# Editing a minibinder against 2-dehydropantoate 2-reductase

The target is 2-dehydropantoate 2-reductase from a Synergistaceae bacterium.

Target sequence: MEDFFLRTGIEYDIPEDMITSLWKKFMMNTGLNQTSAILGFTYGMMQRSPSARALMRSAMEEAAAAAGAEGISLGTREIDDCFRIMDMLGAEGKTSMLQDIEARRLTEVEAFAGTVVDIADRHGLAVPVNRTYLRQIRAMEESF

Starting binder: SSSISPDIFEILARSFARNYKNPKIARALVSVFIETFEDDGYDFDDEDLSILEDALAEIEEEKK

A model of the two together, with the target as the first chain:
Amino acid sequence: MEDFFLRTGIEYDIPEDMITSLWKKFMMNTGLNQTSAILGFTYGMMQRSPSARALMRSAMEEAAAAAGAEGISLGTREIDDCFRIMDMLGAEGKTSMLQDIEARRLTEVEAFAGTVVDIADRHGLAVPVNRTYLRQIRAMEESF
Amino acid sequence: SSSISPDIFEILARSFARNYKNPKIARALVSVFIETFEDDGYDFDDEDLSILEDALAEIEEEKK
Repeated sequence: MEDFFLRTGIEYDIPEDMITSLWKKFMMNTGLNQTSAILGFTYGMMQRSPSARALMRSAMEEAAAAAGAEGISLGTREIDDCFRIMDMLGAEGKTSMLQDIEARRLTEVEAFAGTVVDIADRHGLAVPVNRTYLRQIRAMEESF
Repeated sequence: SSSISPDIFEILARSFARNYKNPKIARALVSVFIETFEDDGYDFDDEDLSILEDALAEIEEEKK
């Protein structure tokens, strides 16, 4: 990426395909990072728990709806890709958000669930999973 | 692996802010952008991140 910007002299705008990839990663973080942080789960525990996977999917569906309100199409294929990525992660690994919780550091919940809720409030969308996550993680942070 | 000039991060932060009127979206996308590059082996120090945060905060103020 650096070589592209430096060599071409092209105006430094974000390519549209990169924007969609960033929204997909945003969706993955709202599902995986937040669910794992609340549950205290490693990637392996997330991989093996049908209930944790269901929570992750519900959170990602809300993030996808929020992305749709902002003009970015994320559907079942993108959600399934996120699960495929998670299923390849090392079982003993932990998300950065779970690591923040364990270190009693403030998390990025405002950037993820906070943003999902903000978009939803502006567009009249219901996002109860992310709203609950926002409240839960804020409550954990208040105890630090 | 590769490092990225801090000036490029400020330009990217401004580009996100230009494309999104909602500054929370801009901040969220910057956060996942940083994570994507760290996954590829880029090492952002506190000065790089501070420059990025300052650029976002300045754009959010809407001052000229």

All structures here are computed rather than measured, so read every effect on binding as a prediction.

## 1. I4Y+I11V+E35W

In the starting binder, loop residue I4 has no stable contact, I11 rests against target Y12, and E35 lies against target K25 and hydrogen-bonds to target N29. In the model, these edits appear detrimental to binding. The variant cannot be placed reliably; losing E35's polar contact may contribute. The start remains the working design.

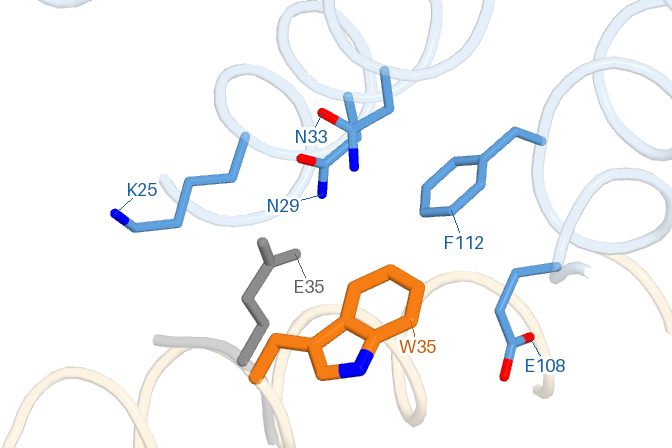
E35W near target K25, N29 and E108, with the old side chain gray, the new one orange and target residues blue. Only one of the repeated predictions is pictured each time, with dashes for its possible hydrogen bonds; the text counts only contacts that most of the models share.

## 2. T36M+A55L+K63Y

T36, on helix 2, only grazes target L22 and K25, while A55 and K63 on helix 3 have no lasting contacts. Predicted affinity rises far above the working design's, and all three edits carry forward. M36 nestles against target M18, L22 and K25, although binder R18 loses its salt bridge to target D13. L55 and Y63 remain unengaged, so methionine's longer nonpolar reach is the likeliest explanation, though it is not tested alone.

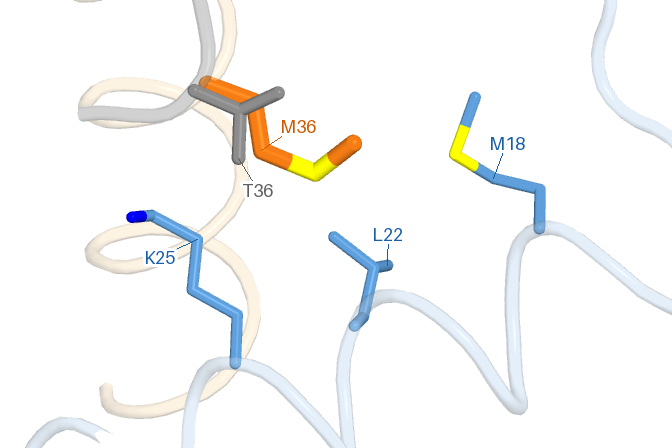
T36M beside target M18, L22 and K25.

## 3. K24R

K24, on helix 2, leans on target D118 and makes a backbone hydrogen bond to target T115. With arginine, modelled binding deteriorates versus the working design. R24 keeps both contacts and adds a salt bridge to target E110 and hydrogen bonds to the target backbone at E110 and G114. It also approaches target R138, where repulsion may outweigh those gains.

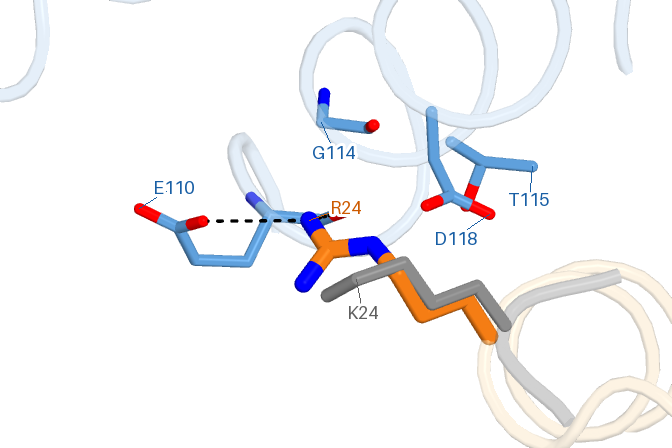
K24R among target E110, G114, T115 and D118.

## 4. S2T+L29H+V32A

S2 has no stable contact. On helix 2, L29 sits against target L22 and W23, and V32 against target L22, K25, F26 and F112. This variant is predicted to perform far worse than the working design. No reliable binding mode emerges, plausibly because polar histidine and small alanine cover this hydrophobic patch poorly.

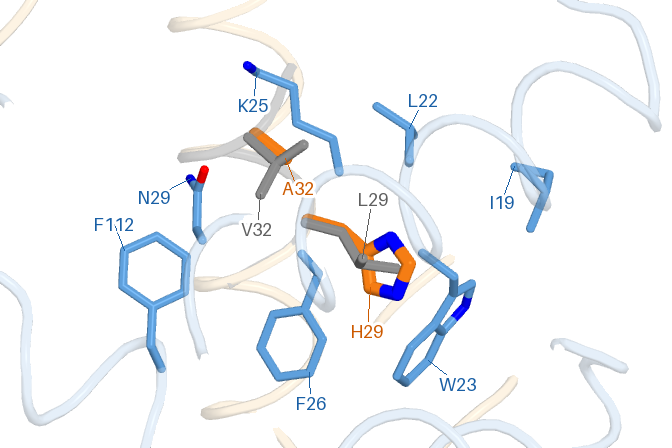
V32A and L29H overlaid on the earlier pose, near target L22, W23, F26 and F112.

## 5. F16H+L29P+F33W

Binder F16, L29 and F33 all touch target L22, with L29 also reaching target W23 and F33 target M18. These edits greatly weaken predicted affinity. The new contacts are uncertain, but proline probably disrupts helix 2, and both ring substitutions could disturb the nonpolar cluster.

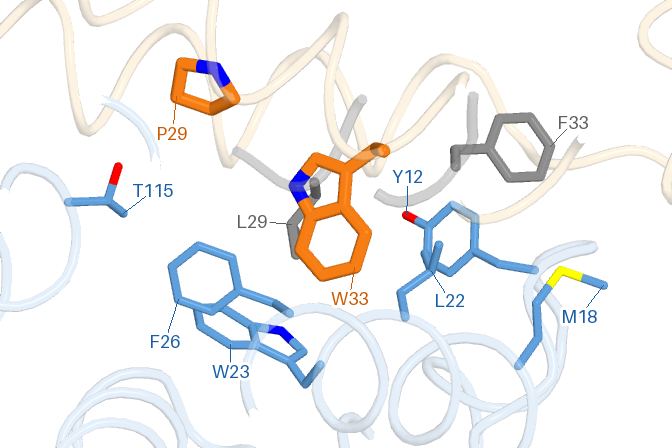
F33W and L29P near target M18, L22 and W23.

## 6. L29D+S31E+E35M

L29 covers target L22 and W23, S31 hydrogen-bonds to target E108, and E35 pairs with target K25 and N29 while lying near E108. The combination appears severely detrimental to modelled binding. No dependable complex results. Likely liabilities include burying aspartate among hydrophobic residues, facing target E108 with another acid, and removing E35's salt bridge.

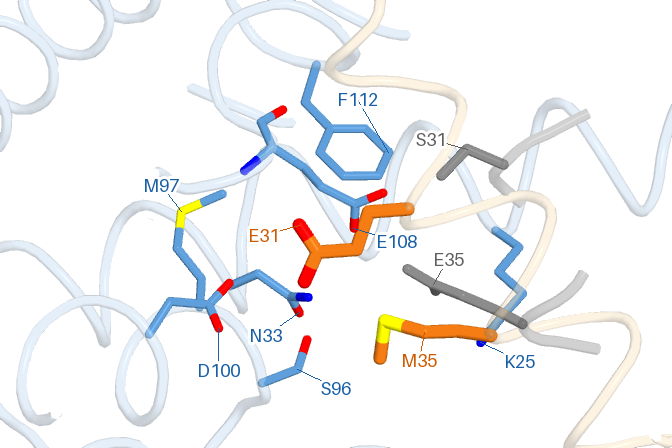
E35M and S31E overlaid on the earlier pose, near target K25, E108 and F112.

## 7. S2N+I8A+M36R

S2 is unengaged, I8 on helix 1 touches target Y12, and M36 spans target M18, L22 and K25. The variant's computed affinity sinks below the working design's. The binder shifts, A8 has no stable partner, and R36 retains only target K25. Lost hydrophobic contact at either position could explain the drop.

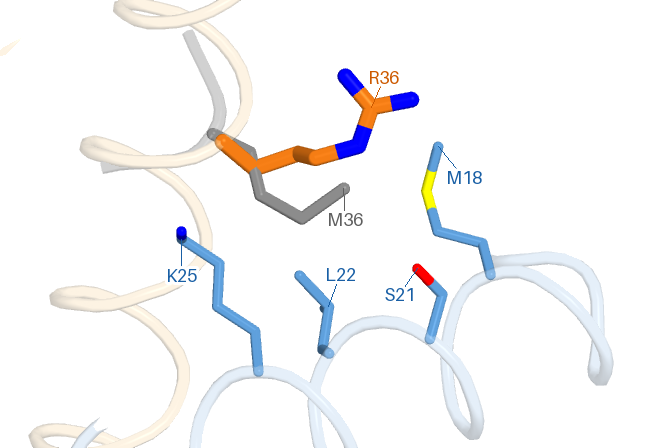
M36R beside target M18, S21, L22 and K25.

## 8. N22L

N22, in the loop between helices 1 and 2, hydrogen-bonds to target D118 and rests against target R122. With leucine, predicted binding deteriorates sharply. This single edit leaves the binder without a trustworthy placement. Leucine's side chain cannot hydrogen-bond, which suggests that asparagine is a polar anchor, though it may also shape the loop.

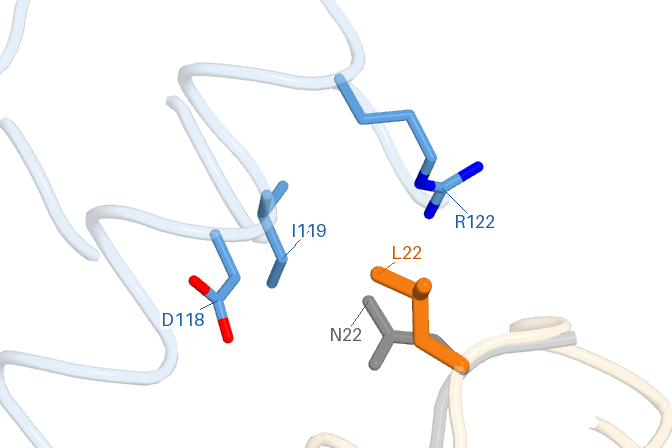
N22L near target D118, I119 and R122.

## 9. S2F+S31D+F33L

S2 has no regular partner, S31 hydrogen-bonds to target E108, and F33 contacts target M18 and L22. Against the target, this variant is expected to perform far worse than the working design. Its position is unresolved. Aspartate may repel target E108, and leucine may underfill the space left by the ring.

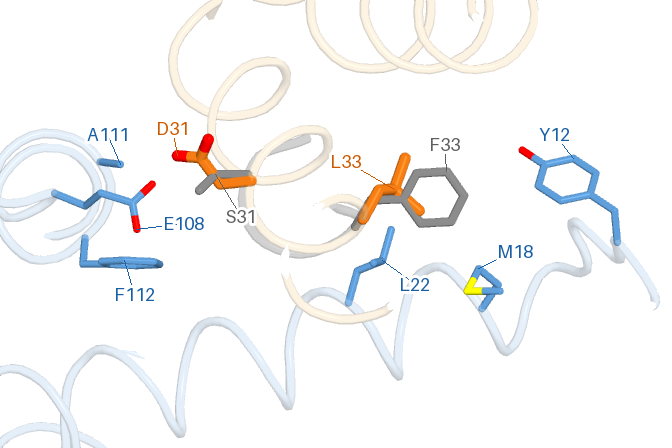
F33L and S31D overlaid on the earlier pose, near target M18, L22 and E108.

## 10. D39E

D39, on helix 2, forms a salt bridge with target K25. The edit improves predicted affinity and joins the working design. E39 keeps the bridge, and its extra methylene may allow a more comfortable geometry. Elsewhere, binder I8 gains target I10, E35 no longer sits close to the like-charged target E108, and M36 loses target L22.

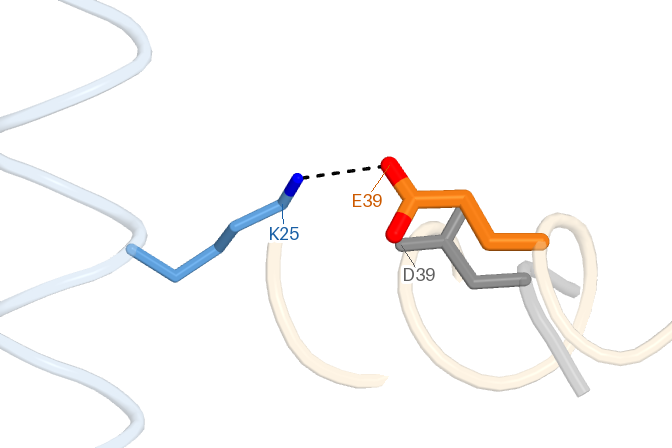
D39E beside target K25.

## 11. L29V+V32L+E39D

L29 touches target L22 and W23, V32 fits among target L22, K25, F26 and F112, and E39 pairs with target K25. These edits weaken computed affinity drastically. No convincing arrangement is found. D39 was compatible with docking earlier, so the exchanged leucine and valine are the stronger suspects: shape seems to matter alongside hydrophobicity.

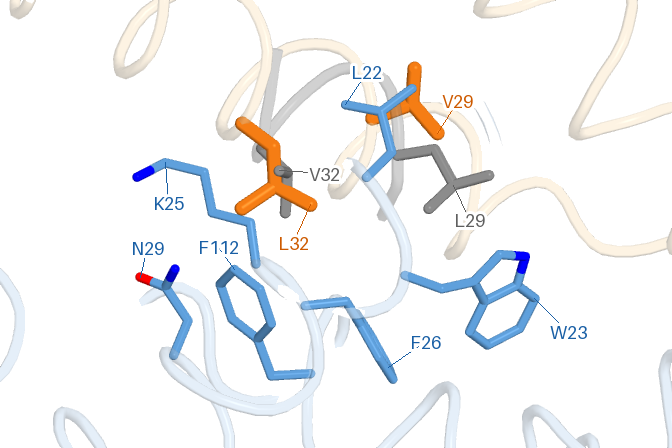
V32L and L29V near target L22, W23, F26 and F112.

## 12. S15G

S15, on helix 1, only brushes target E11 and I14. Glycine appears detrimental to predicted binding. G15 has no stable contact, and binder I8, L12 and Y20 lose target I10, I14 and E70 respectively. Although M36 regains target L22 and Y63 hydrogen-bonds to target R122, glycine's flexibility may loosen helix 1.

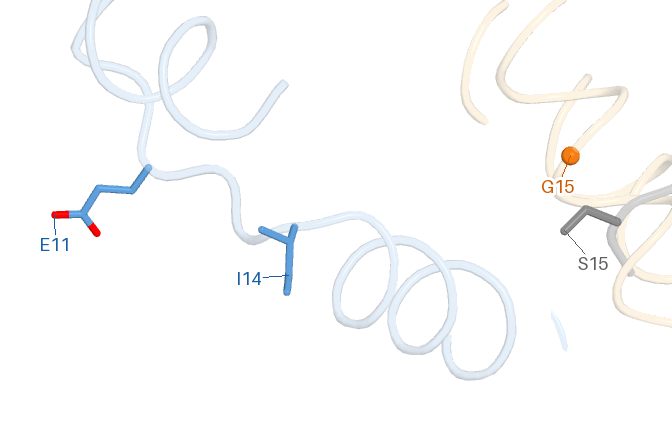
S15G near target E11 and I14.

## 13. I11R

I11, on helix 1, now lies against target I10 and E11. The variant's modelled affinity falls below the working design's. R11 finds no lasting partner and the binder moves, losing contacts with target I10 and E70 while M36 regains target L22. A compact nonpolar side chain probably fits here better than a long charged one.

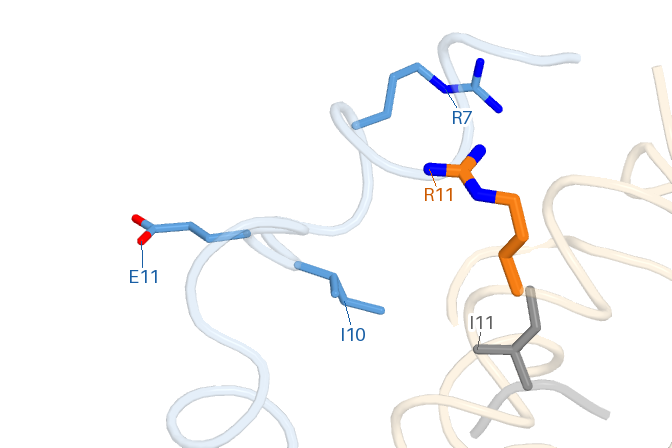
I11R near target R7, I10 and E11.

## 14. L12Y

L12, on helix 1, contacts target I14. With tyrosine, computed binding deteriorates versus the working design. Y12 touches target M18 instead, and binder I8 and Y20 lose target I10 and E70. The larger ring may unsettle helix 1, despite new contacts from binder A28, M36 and Y63.

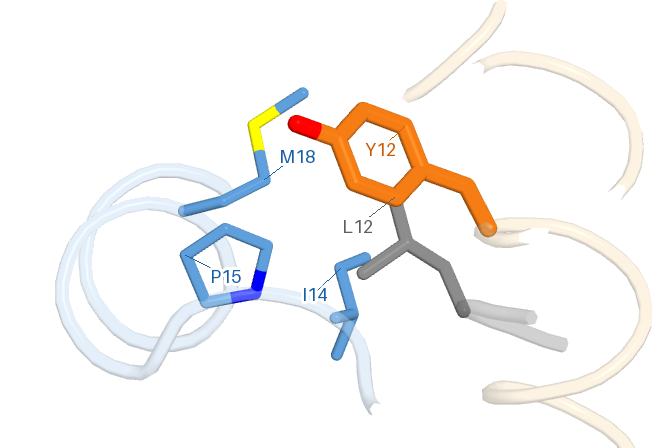
L12Y near target I14, P15 and M18, with the old binder overlaid on the new pose.

## 15. E39G

E39 holds a salt bridge to target K25. The glycine variant is predicted to perform far worse than the working design. The bridge disappears, the binder repositions, and I8 and L12 lose target I10 and I14. The charge pair probably anchors this end of helix 2, although glycine may also destabilize the helix.

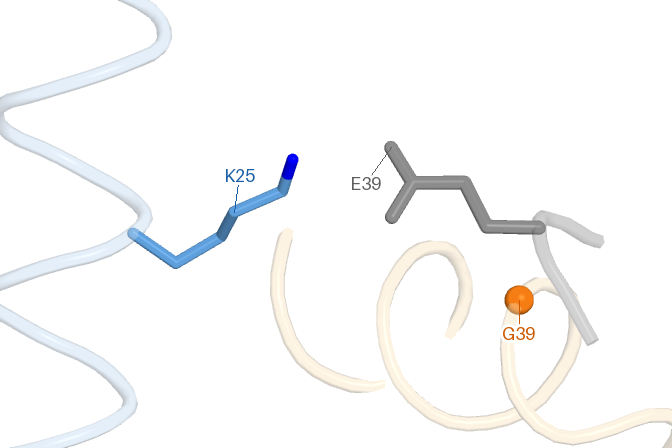
E39G beside target K25.

## 16. Y20V+N22Q+K24N

Y20 hydrogen-bonds to target W23 and lies against it and target E70. N22 engages target D118 and R122, and K24 target T115 and D118. Together, the edits greatly weaken expected affinity. In the shifted complex, V20 merely skims target I19, while Q22 and N24 hydrogen-bond to target R122 and D118 respectively. These bonds apparently cannot replace the aromatic contact and original loop geometry.

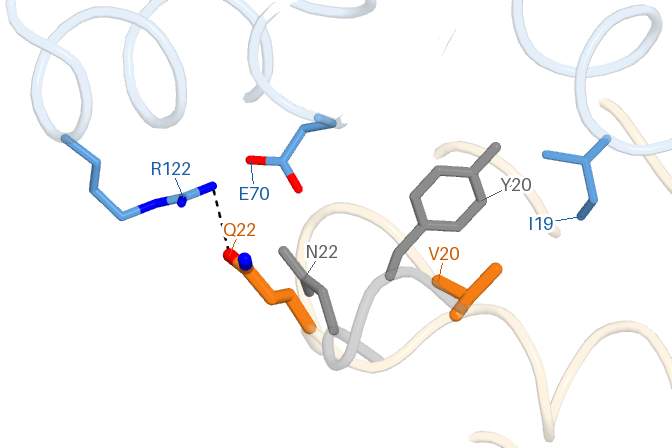
Y20V and N22Q near target I19, E70 and R122, with the old binder overlaid on the new pose.

## 17. K24L+E35D+E39K

K24 contacts target T115 and D118. E35 and E39 both form salt bridges with target K25, and E35 also hydrogen-bonds to target N29. The edits appear strongly detrimental to predicted binding. The binder's placement is uncertain, but shortening one acid and reversing the other's charge plausibly spoils the pairing with target K25.

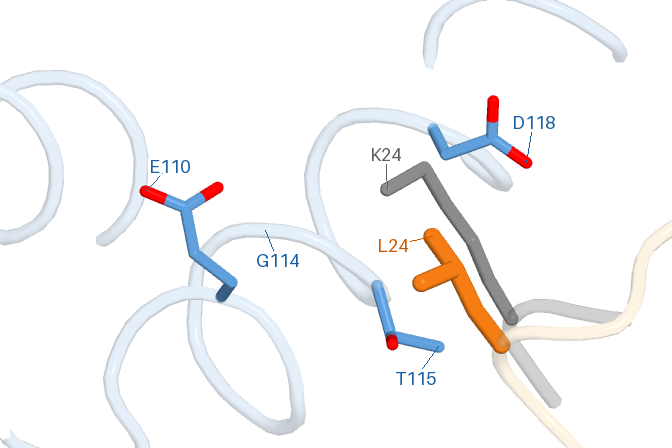
K24L overlaid on the earlier pose, near target E110, T115 and D118.

## 18. L12Y+N19R+K24R

L12 touches target I14, N19 on helix 1 has no stable contact, and K24 meets target T115 and D118. Predicted affinity rises above the working design's, and all three edits are kept.

Y12 now spans target I14, M18 and L22. R19 forms a salt bridge with target E16 and lies along target I19. R24 pairs with target E110, this time without the close approach to target R138. Since L12Y and K24R each fared worse alone, R19 may seat the binder so that both fit. However, N19R is never isolated, and the lone K24R edit preceded D39E.

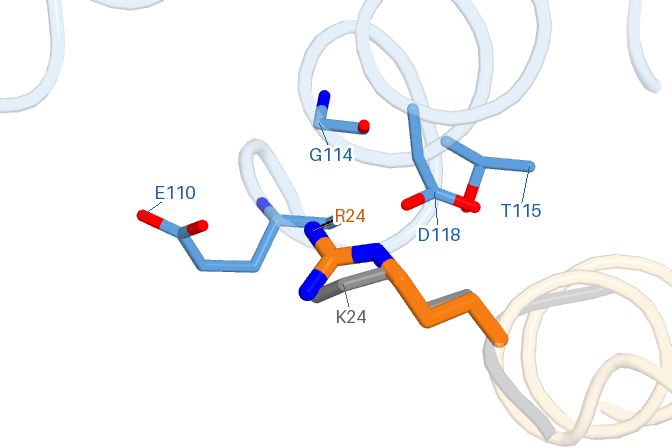
K24R among target E110, G114, T115 and D118.

## 19. E58R

E58, on helix 3, has no stable target contact. With arginine, modelled binding holds about steady versus the working design, and the edit is not kept. R58 is likewise unengaged, which probably explains the tolerance. Elsewhere, M36 gains target M18 and S15 loses target I14.

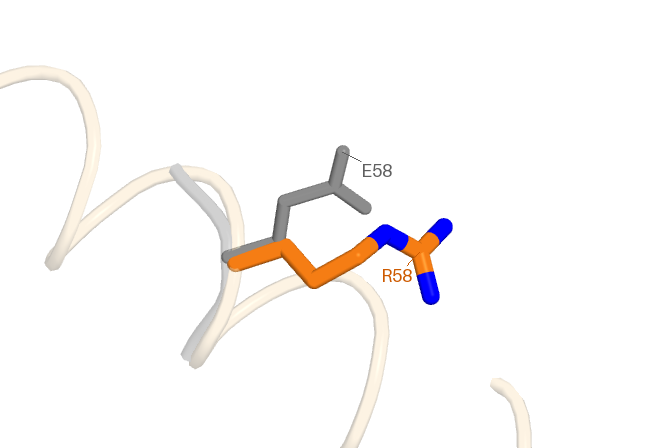
E58R, with no target residue close enough to draw.

## What the predictions favor

The best design is variant 18, which carries L12Y+N19R+K24R+T36M+D39E+A55L+K63Y. It has a confidently modelled interface and is predicted to bind far better than the start.

Final binder: SSSISPDIFEIYARSFARRYKNPRIARALVSVFIEMFEEDGYDFDDEDLSILEDLLAEIEEEYK

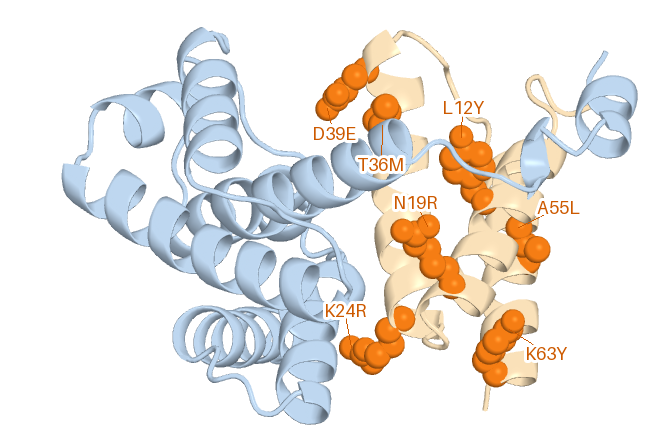
The final complex, with the target pale blue, the binder pale orange and side chains changed from the start as orange spheres.

The predictions favor closely fitted hydrophobic side chains over target L22, W23 and F26, supplied by binder F16, Y20, I25, L29, V32 and F33. Isoleucine suits position 11, and methionine probably suits 36. Much of this evidence comes from combined edits, so individual contributions remain uncertain.

Around that core, they favor glutamates at binder 35 and 39 facing target K25, serine at 31 facing target E108, and asparagine at 22 facing target D118. Binder R19 and R24, paired with target E16 and E110, are favored as a set with binder Y12.

They argue against polar residues, proline or resized side chains in the core, acids at binder 31, leucine at 22, arginine at 11, and glycine at 15 or 39.